# Mutations in an antibody Fv modelled against a SLAP domain-containing protein

Target, a SLAP domain-containing protein from Lactobacillus delbrueckii (possibly a single domain of it): MLKKVLQAGYNSFISASNVDGTTRTLKKNAYVYKKSKGKAVRYKNSVLKQNSQQQTYGSAVSIKGKKYYIIGVGKYIAKSDFK

Starting Fv: VH: EVQLQESGPSLVKPSQTLSLTCSVTGDPITLEDWSWIRKFPGNKLEYMGYIDFQGKTGYHPSLKSRISITRDTSKNQYYLQLNSVTTEDTATYYCASETGPVWGAGTTVTVSS VL: DIVLTQSPATLSVTPGDSVSLSCRASQSVDDELHWYQQKSHESPRLLIKYADELNSGIPSRFSGSGSGTDFTLSINSVETEDFGMYFCQQVYGEIYTFGGGTKLEIK

This is the structural model for those sequences.
Amino acid sequence: MLKKVLQAGYNSFISASNVDGTTRTLKKNAYVYKKSKGKAVRYKNSVLKQNSQQQTYGSAVSIKGKKYYIIGVGKYIAKSDFK
Amino acid sequence: EVQLQESGPSLVKPSQTLSLTCSVTGDPITLEDWSWIRKFPGNKLEYMGYIDFQGKTGYHPSLKSRISITRDTSKNQYYLQLNSVTTEDTATYYCASETGPVWGAGTTVTVSS
Amino acid sequence: DIVLTQSPATLSVTPGDSVSLSCRASQSVDDELHWYQQKSHESPRLLIKYADELNSGIPSRFSGSGSGTDFTLSINSVETEDFGMYFCQQVYGEIYTFGGGTKLEIK
């Protein structure tokens, strides 16, 4: 079961955390994902450049056994793509 | 809670540029994706384009030569510019968040001499 | 772009009838298809997201099904408040698109 906390918790997390986030650097070009029915799917073919900085929010979360950081409302980057 | 409000002229002359503002309250616009959508007379909806949480844009191919979507994060606003309008651009224009979604109330724009 | 064809264009029913509205995509959109209701002078209201997920606050008489290219919105026992326009939207491509709409009207 997809926890309501992961879907609504991302939105609650951003609202509750004052959205300061953690600055992290990509070690390679990275896809951006959205979450659909418990799986990560590509968001609009978006690609972020190697060495760019991204704000991440909270701890990494699991989607189907792979770890992601939250970078925006319903937006994810694989943890393995960060330095 | 997120609220969106459209503002701008209700009447624009052909060949001019239509400029609309969406004012967002409740959440920073840097955390969400935002769109402009219009409803024509006859109840047809068109997704015009978006500006995503990082400021990247994408536009409907039929509008790509004359549309621009921008934002001002310090004002928590995003904007539509549609150049070279014709009477076929007469519509109700909505701003909307893409997650949720939340829609503005809409603003009716008439393109007429 | 991805064309969504809705049928019928108009559906005339009596309150209490059960109905199904069709949306067909010109290419597969997996399950990335939303359903909206729009009443006169109102903003669109999301009913169903991702083909079959009932949106929060939407009555359970609404349901969605389908995947790929063929999608259905079902309304079990139509109520008088349900009359209006219904649109499907694909959120699969970079640029989303809407269907042409189905008008649900009182017989």
């Amino acid at each position: 079961m997809l926890k309501k906390v992961l879907q609504a918790g991302y939105n609650s997390f951003i609202s509750a955390s004052n959205v300061d986030g953690t600055t992290r650097t990509l070690k390679k070009n990275a896809y951006v994902y959205k979450k659909s029915k418990g799986k990560a799917v590509r968001y609009k073919n978006s690609v972020l450049k190697q060495n760019s900085q991204q704000q991440t929010y909270g701890s990494a979360v699991s989607i189907k056994g792979k770890k992601y950081y939250i970078i925006g409302v319903g937006k994810y980057i694989a943890k393995s793509d960060f330095k | 809670e997120v609220q969106l409000q459209e503002s701008g002229p209700s009447l624009v002359k052909p060949s001019q540029t239509l400029s609309l503002t969406c004012s967002v309250t409740g959440d920073p616009i840097t955390l969400e994706d935002w769109s402009w959508i219009r409803k024509f007379p006859g109840n047809k909806l068109e997704y015009m384009g978006y500006i995503d949480f990082q400021g990247k844009t994408g536009y409907h191919p039929s509008l790509k030569s004359r549309i621009s979507i921008t934002r001002d994060t310090s004002k928590n606003q995003y904007y539509l510019q549609l150049n070279s309008v014709t009477t076929e651009d007469t519509a109700t224009y909505y701003c909307a968040s893409e997650t949720g979604p939340v829609w503005g109330a809409g603003t009716t724009v008439t393109v007429s001499s | 772009d991805i064309v969504l064809t809705q049928s019928p264009a108009t559906l005339s029913v009596t309150p209490g009838d059960s109905v199904s509205l069709s949306c067909r995509a010109s290419q597969s959109v997996d399950d990335e298809l939303h359903w909206y209701q729009q009443k006169s002078h109102e903003s669109p209201r999301l009913l169903i997201k991702y083909a079959d997920e009932l949106n929060s606050g939407i009555p359970s008489r609404f349901s969605g099904s389908g995947s790929g290219t063929d999608f259905t919105l079902s309304i079990n026992s139509v109520e008088t408040e349900d009359f209006g326009m219904y649109f499907c939207q694909q959120v699969y491509g970079e640029i989303y698109t809407f269907g042409g709409g189905t008008k649900l009207e009182i017989k």

Residues are numbered sequentially along each chain, not by an antibody scheme. Binder residues carry HC (heavy chain) or LC (light chain), and unprefixed residues belong to the target. All structures and effects described here are computed, and none has been measured.

The site combines lysines with a hydrophobic patch. In the starting model, LC E32 forms a salt bridge with strand residue K34, while LC D31 and LC D52 pair with K37 in a nearby loop. K44, also in a loop, is met by HC Y50, HC E98, LC E94 and LC Y96. HC D33 engages Y43 and K75, HC F53 lies against V32, I71 and K75, and CDR-H1 reaches Y57 and V73.

Each design is made from the incumbent, the best sequence so far, and is compared with it.

## The region around K44

Design 1 combines HC D33G with LC Y96F, and predicted binding is essentially unchanged. In CDR-L3, phenylalanine rests against K44 as tyrosine did. The glycine in CDR-H1 gives up the hydrogen bond and packing with Y43 and the salt bridge to K75. Compensation is possible, since HC E98 takes over at Y43 and HC D27 pairs with K4. The starting Fv remains the incumbent.

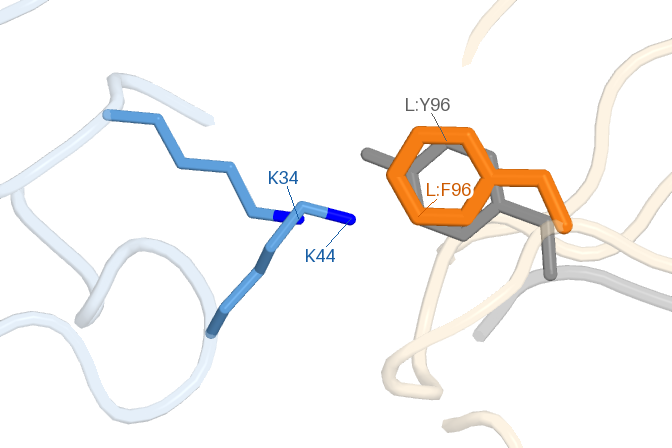
LC Y96F near K34 and K44, with the old side chain in gray, the new one in orange and target residues in blue. Only one of the repeated predictions is pictured each time, with dashes for its possible hydrogen bonds; some don't hold up in repeat predictions, and the text doesn't count them.

Design 2, HC Y50W/LC Y96E, is predicted to be deleterious and is dropped. Both tyrosines, in CDR-H2 and CDR-L3, lay against K44. The tryptophan finds no lasting contact, the glutamate only grazes the lysine, and the Fv shifts, losing the packing of LC Y50 on S36 and K37. An opposite charge may be a poor substitute for rings that cradle the lysine's aliphatic stem, although the two mutations cannot be separated.

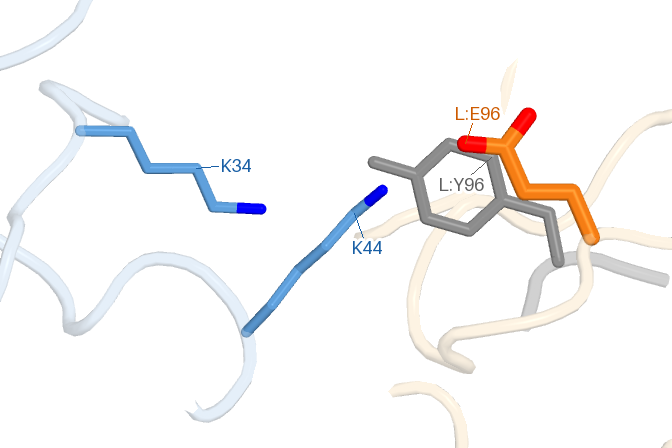
LC Y96E, shown with K34 and K44.

## CDR-L2 and the heavy chain loops

With HC S97D/LC Y50L, design 3, predicted binding is improved. The leucine in CDR-L2 keeps the packing and backbone hydrogen bond with K37 but no longer lies on S36, and HC L31 leaves Y57. HC position 97, in CDR-H3, makes no consistent contact as either residue, so the contacts do not explain the gain. Added negative charge might suit this lysine-rich surface. Both mutations enter the incumbent.

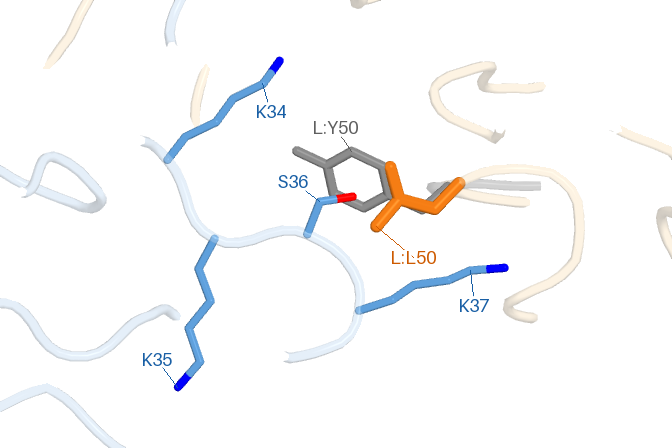
LC Y50L beside K34, K35, S36 and K37.

Design 4 carries HC L31I alone and is predicted to be neutral. This CDR-H1 residue trades a main-chain hydrogen bond with V73 for nonpolar contact with M1, V5 and V73. The exchange appears to be even, and leucine stays.

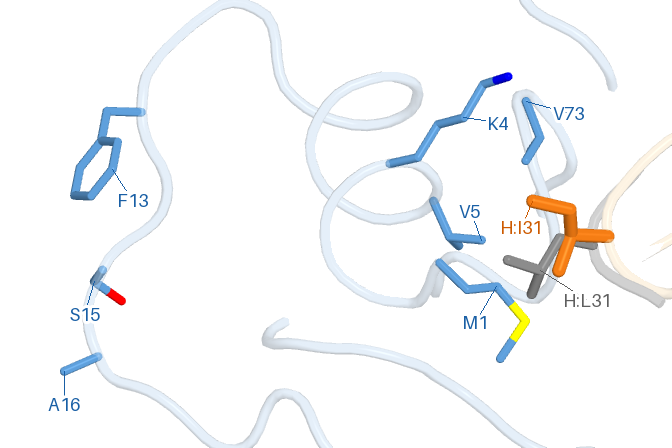
HC L31I among M1, K4, V5, F13, S15, A16 and V73.

HC Q54Y/LC L50D, design 5, leaves predicted affinity about where it was. The CDR-H2 tyrosine preserves the hydrogen bond to the target's Q54 and adds packing on L48. The aspartate still touches K37, exchanging the backbone hydrogen bond there for a hydrogen bond and packing with S36, while LC Y96 gains a bond to K34. These additions bring no net benefit, and neither mutation is kept.

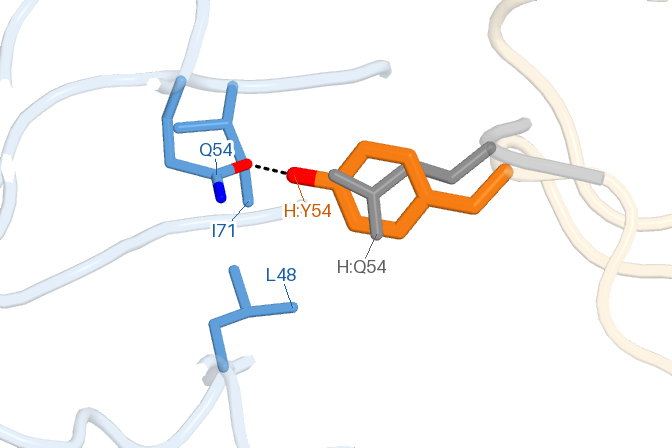
HC Q54Y with the target's L48, Q54 and I71.

Design 6, HC G26D/HC F53Y, is disfavored by the calculation. HC position 26, in CDR-H1, stays clear of the target. In CDR-H2, the ring at HC position 53 keeps I71 and K75 but loses G72, and LC E94 loses a hydrogen bond to the N45 backbone. A hydroxyl may fit poorly in this largely nonpolar patch, though removing a flexible glycine could also matter. The pair is discarded.

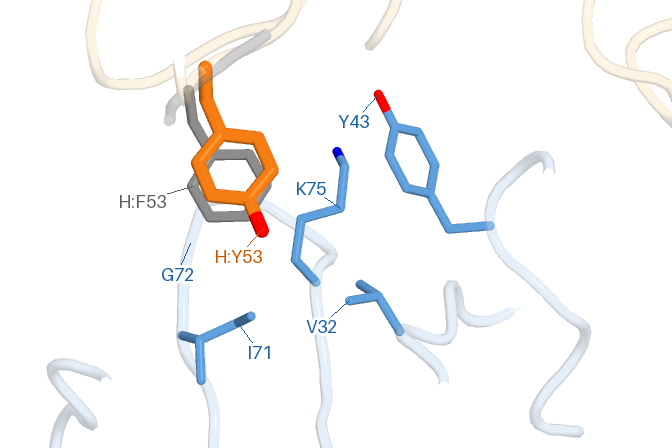
HC F53Y against V32, Y43, I71, G72 and K75.

For design 7, HC E32N/LC L50Y, the calculation shows no clear change. Asparagine in CDR-H1 contacts V73 as glutamate did, and the restored tyrosine again covers S36 as well as K37. The Fv moves, bringing HC L31 onto Y57 but separating LC E53 from K37 and breaking the bonds from LC E94 to N45 and LC Y96 to K44. Gains and losses may cancel, and the incumbent stands.

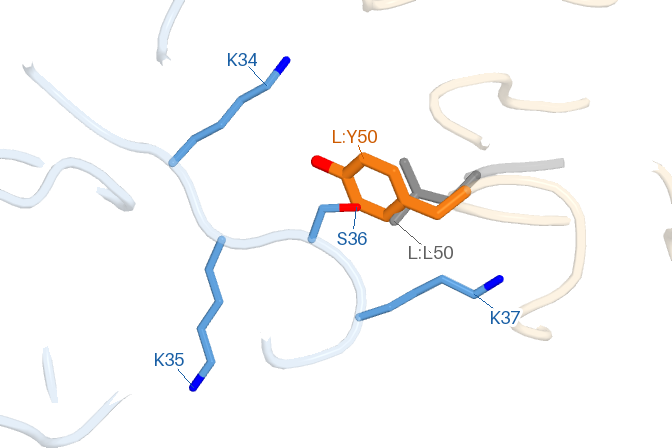
LC L50Y alongside K34, K35, S36 and K37.

## CDR-L3 and the surrounding loops

Design 8, LC E94P, is predicted to be harmless but offers no gain and is not adopted. Proline in CDR-L3 retains the packing and backbone hydrogen bond with K44, losing only the bond to the N45 backbone. The main chain here seems to matter more than the carboxylate.

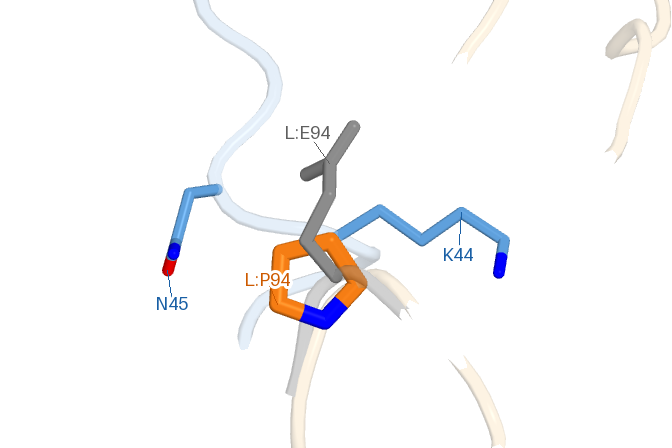
LC E94P next to K44 and N45.

In design 9, HC L31V/LC V91P, predicted affinity falls, and the pair is rejected. Valine keeps the main-chain bond to V73 and adds packing there, while the CDR-L3 proline keeps the backbone bond to K34. LC E94 loses its bond to N45, but that loss was tolerated in design 8. The contacts leave the result unexplained, although proline could strain the loop.

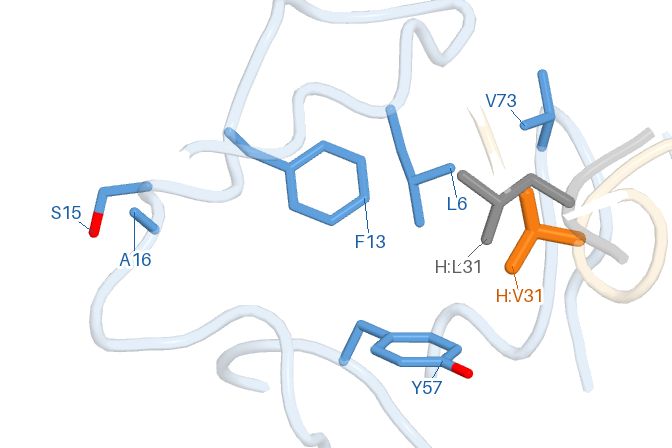
HC L31V with L6, F13, S15, A16, Y57 and V73.

Design 10 introduces LC L50E, and predicted binding is unchanged. Glutamate retains the leucine's contacts with K37 and adds packing and a hydrogen bond at S36, while LC E94 again releases N45. No salt bridge to K37 appears, perhaps because other acidic residues already serve that lysine. Leucine is retained.

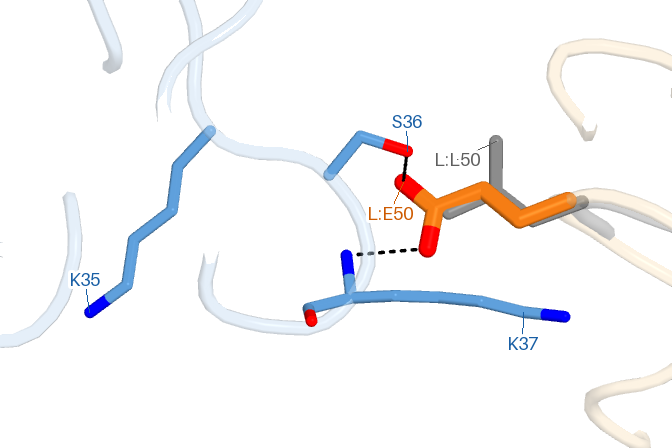
LC L50E near K35, S36 and K37.

The pair HC F53Y/LC Y96W, design 11, is predicted to be harmful and is set aside. Tyrosine keeps G72 and K75 but loses I71. Tryptophan still lies on K44 without hydrogen bonding to it, a role that passes to HC Y47. HC L31 loses its bond to V73, HC D33 its packing on Y43, and LC E94 its bond to N45. Both designs containing HC F53Y fare worse, which suggests a preference for phenylalanine, though neither isolates it.

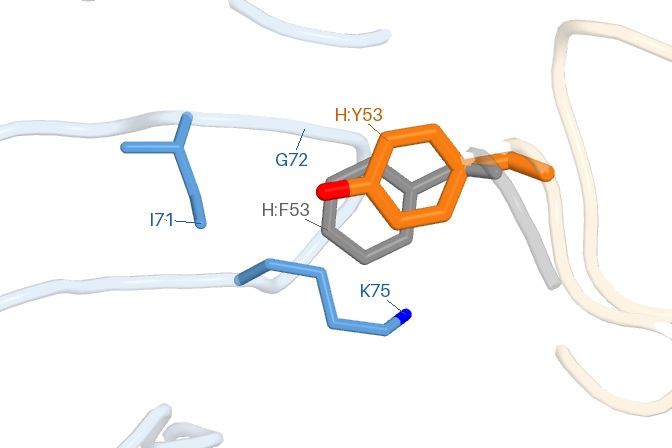
HC F53Y with I71, G72 and K75.

Design 12, HC D27G/LC L50Y, is neutral in the calculation. The CDR-H1 aspartate had no regular partner, whereas glycine forms a backbone hydrogen bond with Y10. Tyrosine regains S36, and HC L31 returns to Y57. The broader contact does not displace the incumbent.

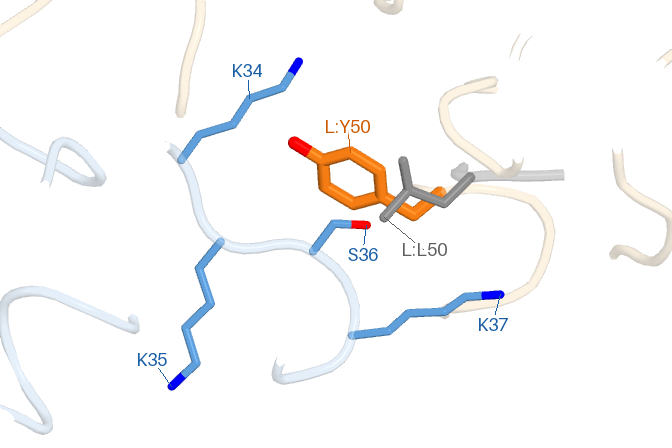
LC L50Y, drawn with K34, K35, S36 and K37.

## CDR-H1 and CDR-L1

In design 13, HC E32N/LC D31Y, predicted affinity rises. Asparagine maintains the contact with V73, and HC L31 settles on Y57. In CDR-L1, tyrosine gives up the aspartate's salt bridge to K37 but still packs against it. A ring along the lysine's stem may be more useful than another charge. HC E32N brought no gain in design 7, which points toward LC D31Y, but its partner differed there and the credit remains uncertain. Both are carried forward.

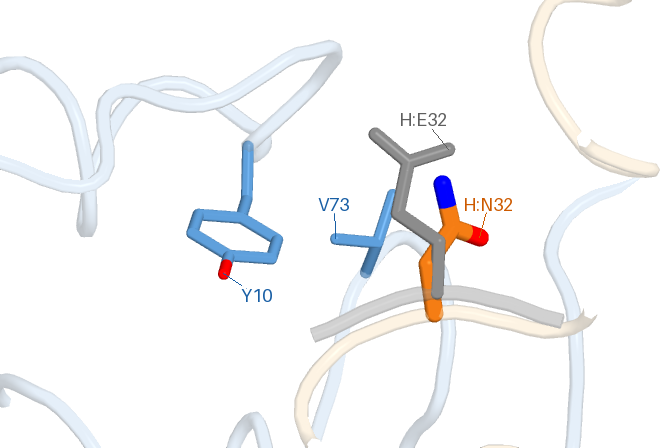
HC E32N with Y10 and V73.

Design 14, HC T30R, is favored by the calculation and becomes the incumbent. Threonine at this CDR-H1 position made no persistent contact, and arginine just brushes Y57 and the helical residue V19. The gain belongs to this mutation, but such light contact hardly accounts for it. The longer side chain may extend the edge of the interface.

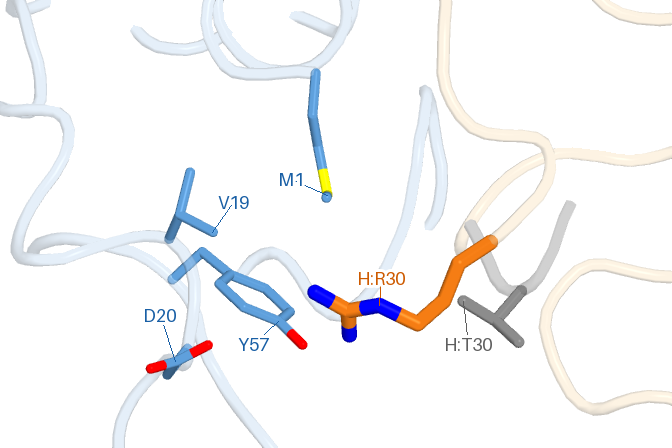
HC T30R near M1, V19, D20 and Y57.

## The light chain and the target's lysines

Design 15, LC D30G/LC E94D, is predicted to be neutral. LC position 30, in CDR-L1, lies off the target before and after. The shorter acid at LC position 94 keeps the backbone bond to K44 but moves its packing to N45, hydrogen bonding to both that residue and its backbone. LC L50 also reaches S36. Neither mutation is retained.

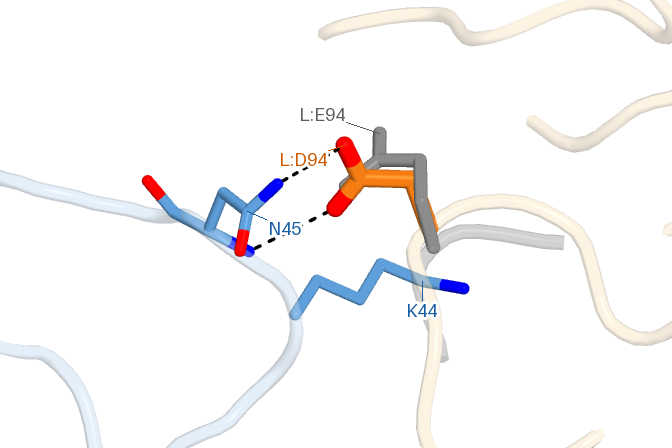
LC E94D beside K44 and N45.

With LC L50Y/LC E94D, design 16, predicted binding is again unchanged. Aspartate makes the same move toward N45. Tyrosine packs on S36 and K37 but lacks the leucine's backbone bond, and LC E53 no longer packs on K37. Both positions appear permissive, and the incumbent holds.

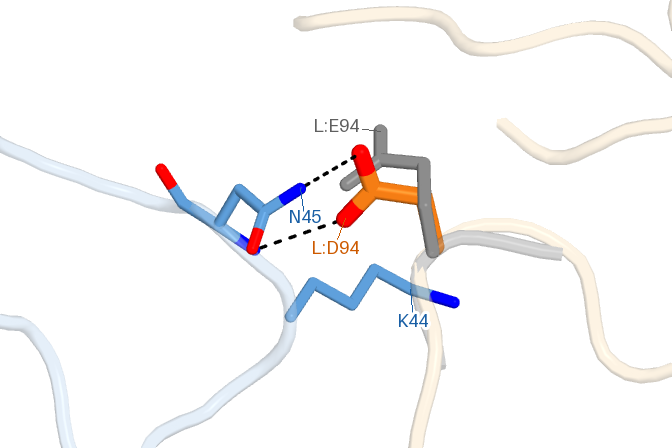
LC E94D, shown with K44 and N45.

Predicted binding is reduced in design 17, HC Y50R/LC E32D, which is not kept. The CDR-L1 aspartate preserves the salt bridge to K34 and the hydrogen bond to S36. Arginine still lies against K44 but places a positive charge beside it. HC R30 gains a bond to Y57, while LC E94 loses its bond to K44, HC Q54 its bond to the target's Q54, and LC E53 its packing on K37. Repulsion is a plausible cause, though the shortened acid may contribute.

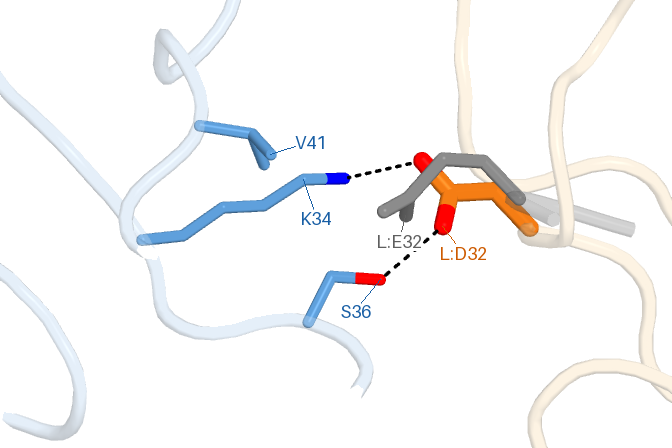
LC E32D with K34, S36 and V41.

## The assembled interface

The best sequence is design 14, carrying HC T30R/E32N/S97D and LC D31Y/Y50L. Its predicted binding is greatly improved over the starting Fv, and its interface is modelled with confidence.

Final Fv: VH: EVQLQESGPSLVKPSQTLSLTCSVTGDPIRLNDWSWIRKFPGNKLEYMGYIDFQGKTGYHPSLKSRISITRDTSKNQYYLQLNSVTTEDTATYYCADETGPVWGAGTTVTVSS VL: DIVLTQSPATLSVTPGDSVSLSCRASQSVDYELHWYQQKSHESPRLLIKLADELNSGIPSRFSGSGSGTDFTLSINSVETEDFGMYFCQQVYGEIYTFGGGTKLEIK

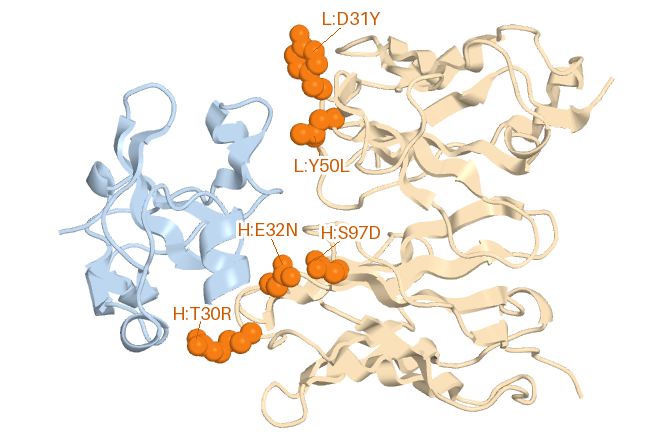
The final complex, with the target in pale blue, the binder in pale orange and side chains that differ from the start as orange spheres.

The predictions favor a binder that meets the target's lysines with both charge and packing. K34 pairs with LC E32, and K37 with LC D52 and LC E53, while LC Y31 lies against K37. K44 is best served by the rings of HC Y50 and LC Y96. HC D33 engages Y43 and K75, although a design lacking it holds level.

On the hydrophobic side, the favored arrangement places HC F53 against V32, Y43, I71 and K75, an aliphatic residue at HC position 31 near Y57 and V73, and arginine at HC position 30. HC N32 and HC D97 belong to favored pairs, with their individual roles unresolved. LC positions 50 and 94 contribute backbone hydrogen bonds and accept varied side chains, and extra contacts there bring no predicted gain.

The mutations to avoid, all inferred from paired changes, are tryptophan or arginine at HC position 50, tyrosine at HC position 53, glutamate or tryptophan at LC position 96, and possibly proline at LC position 91.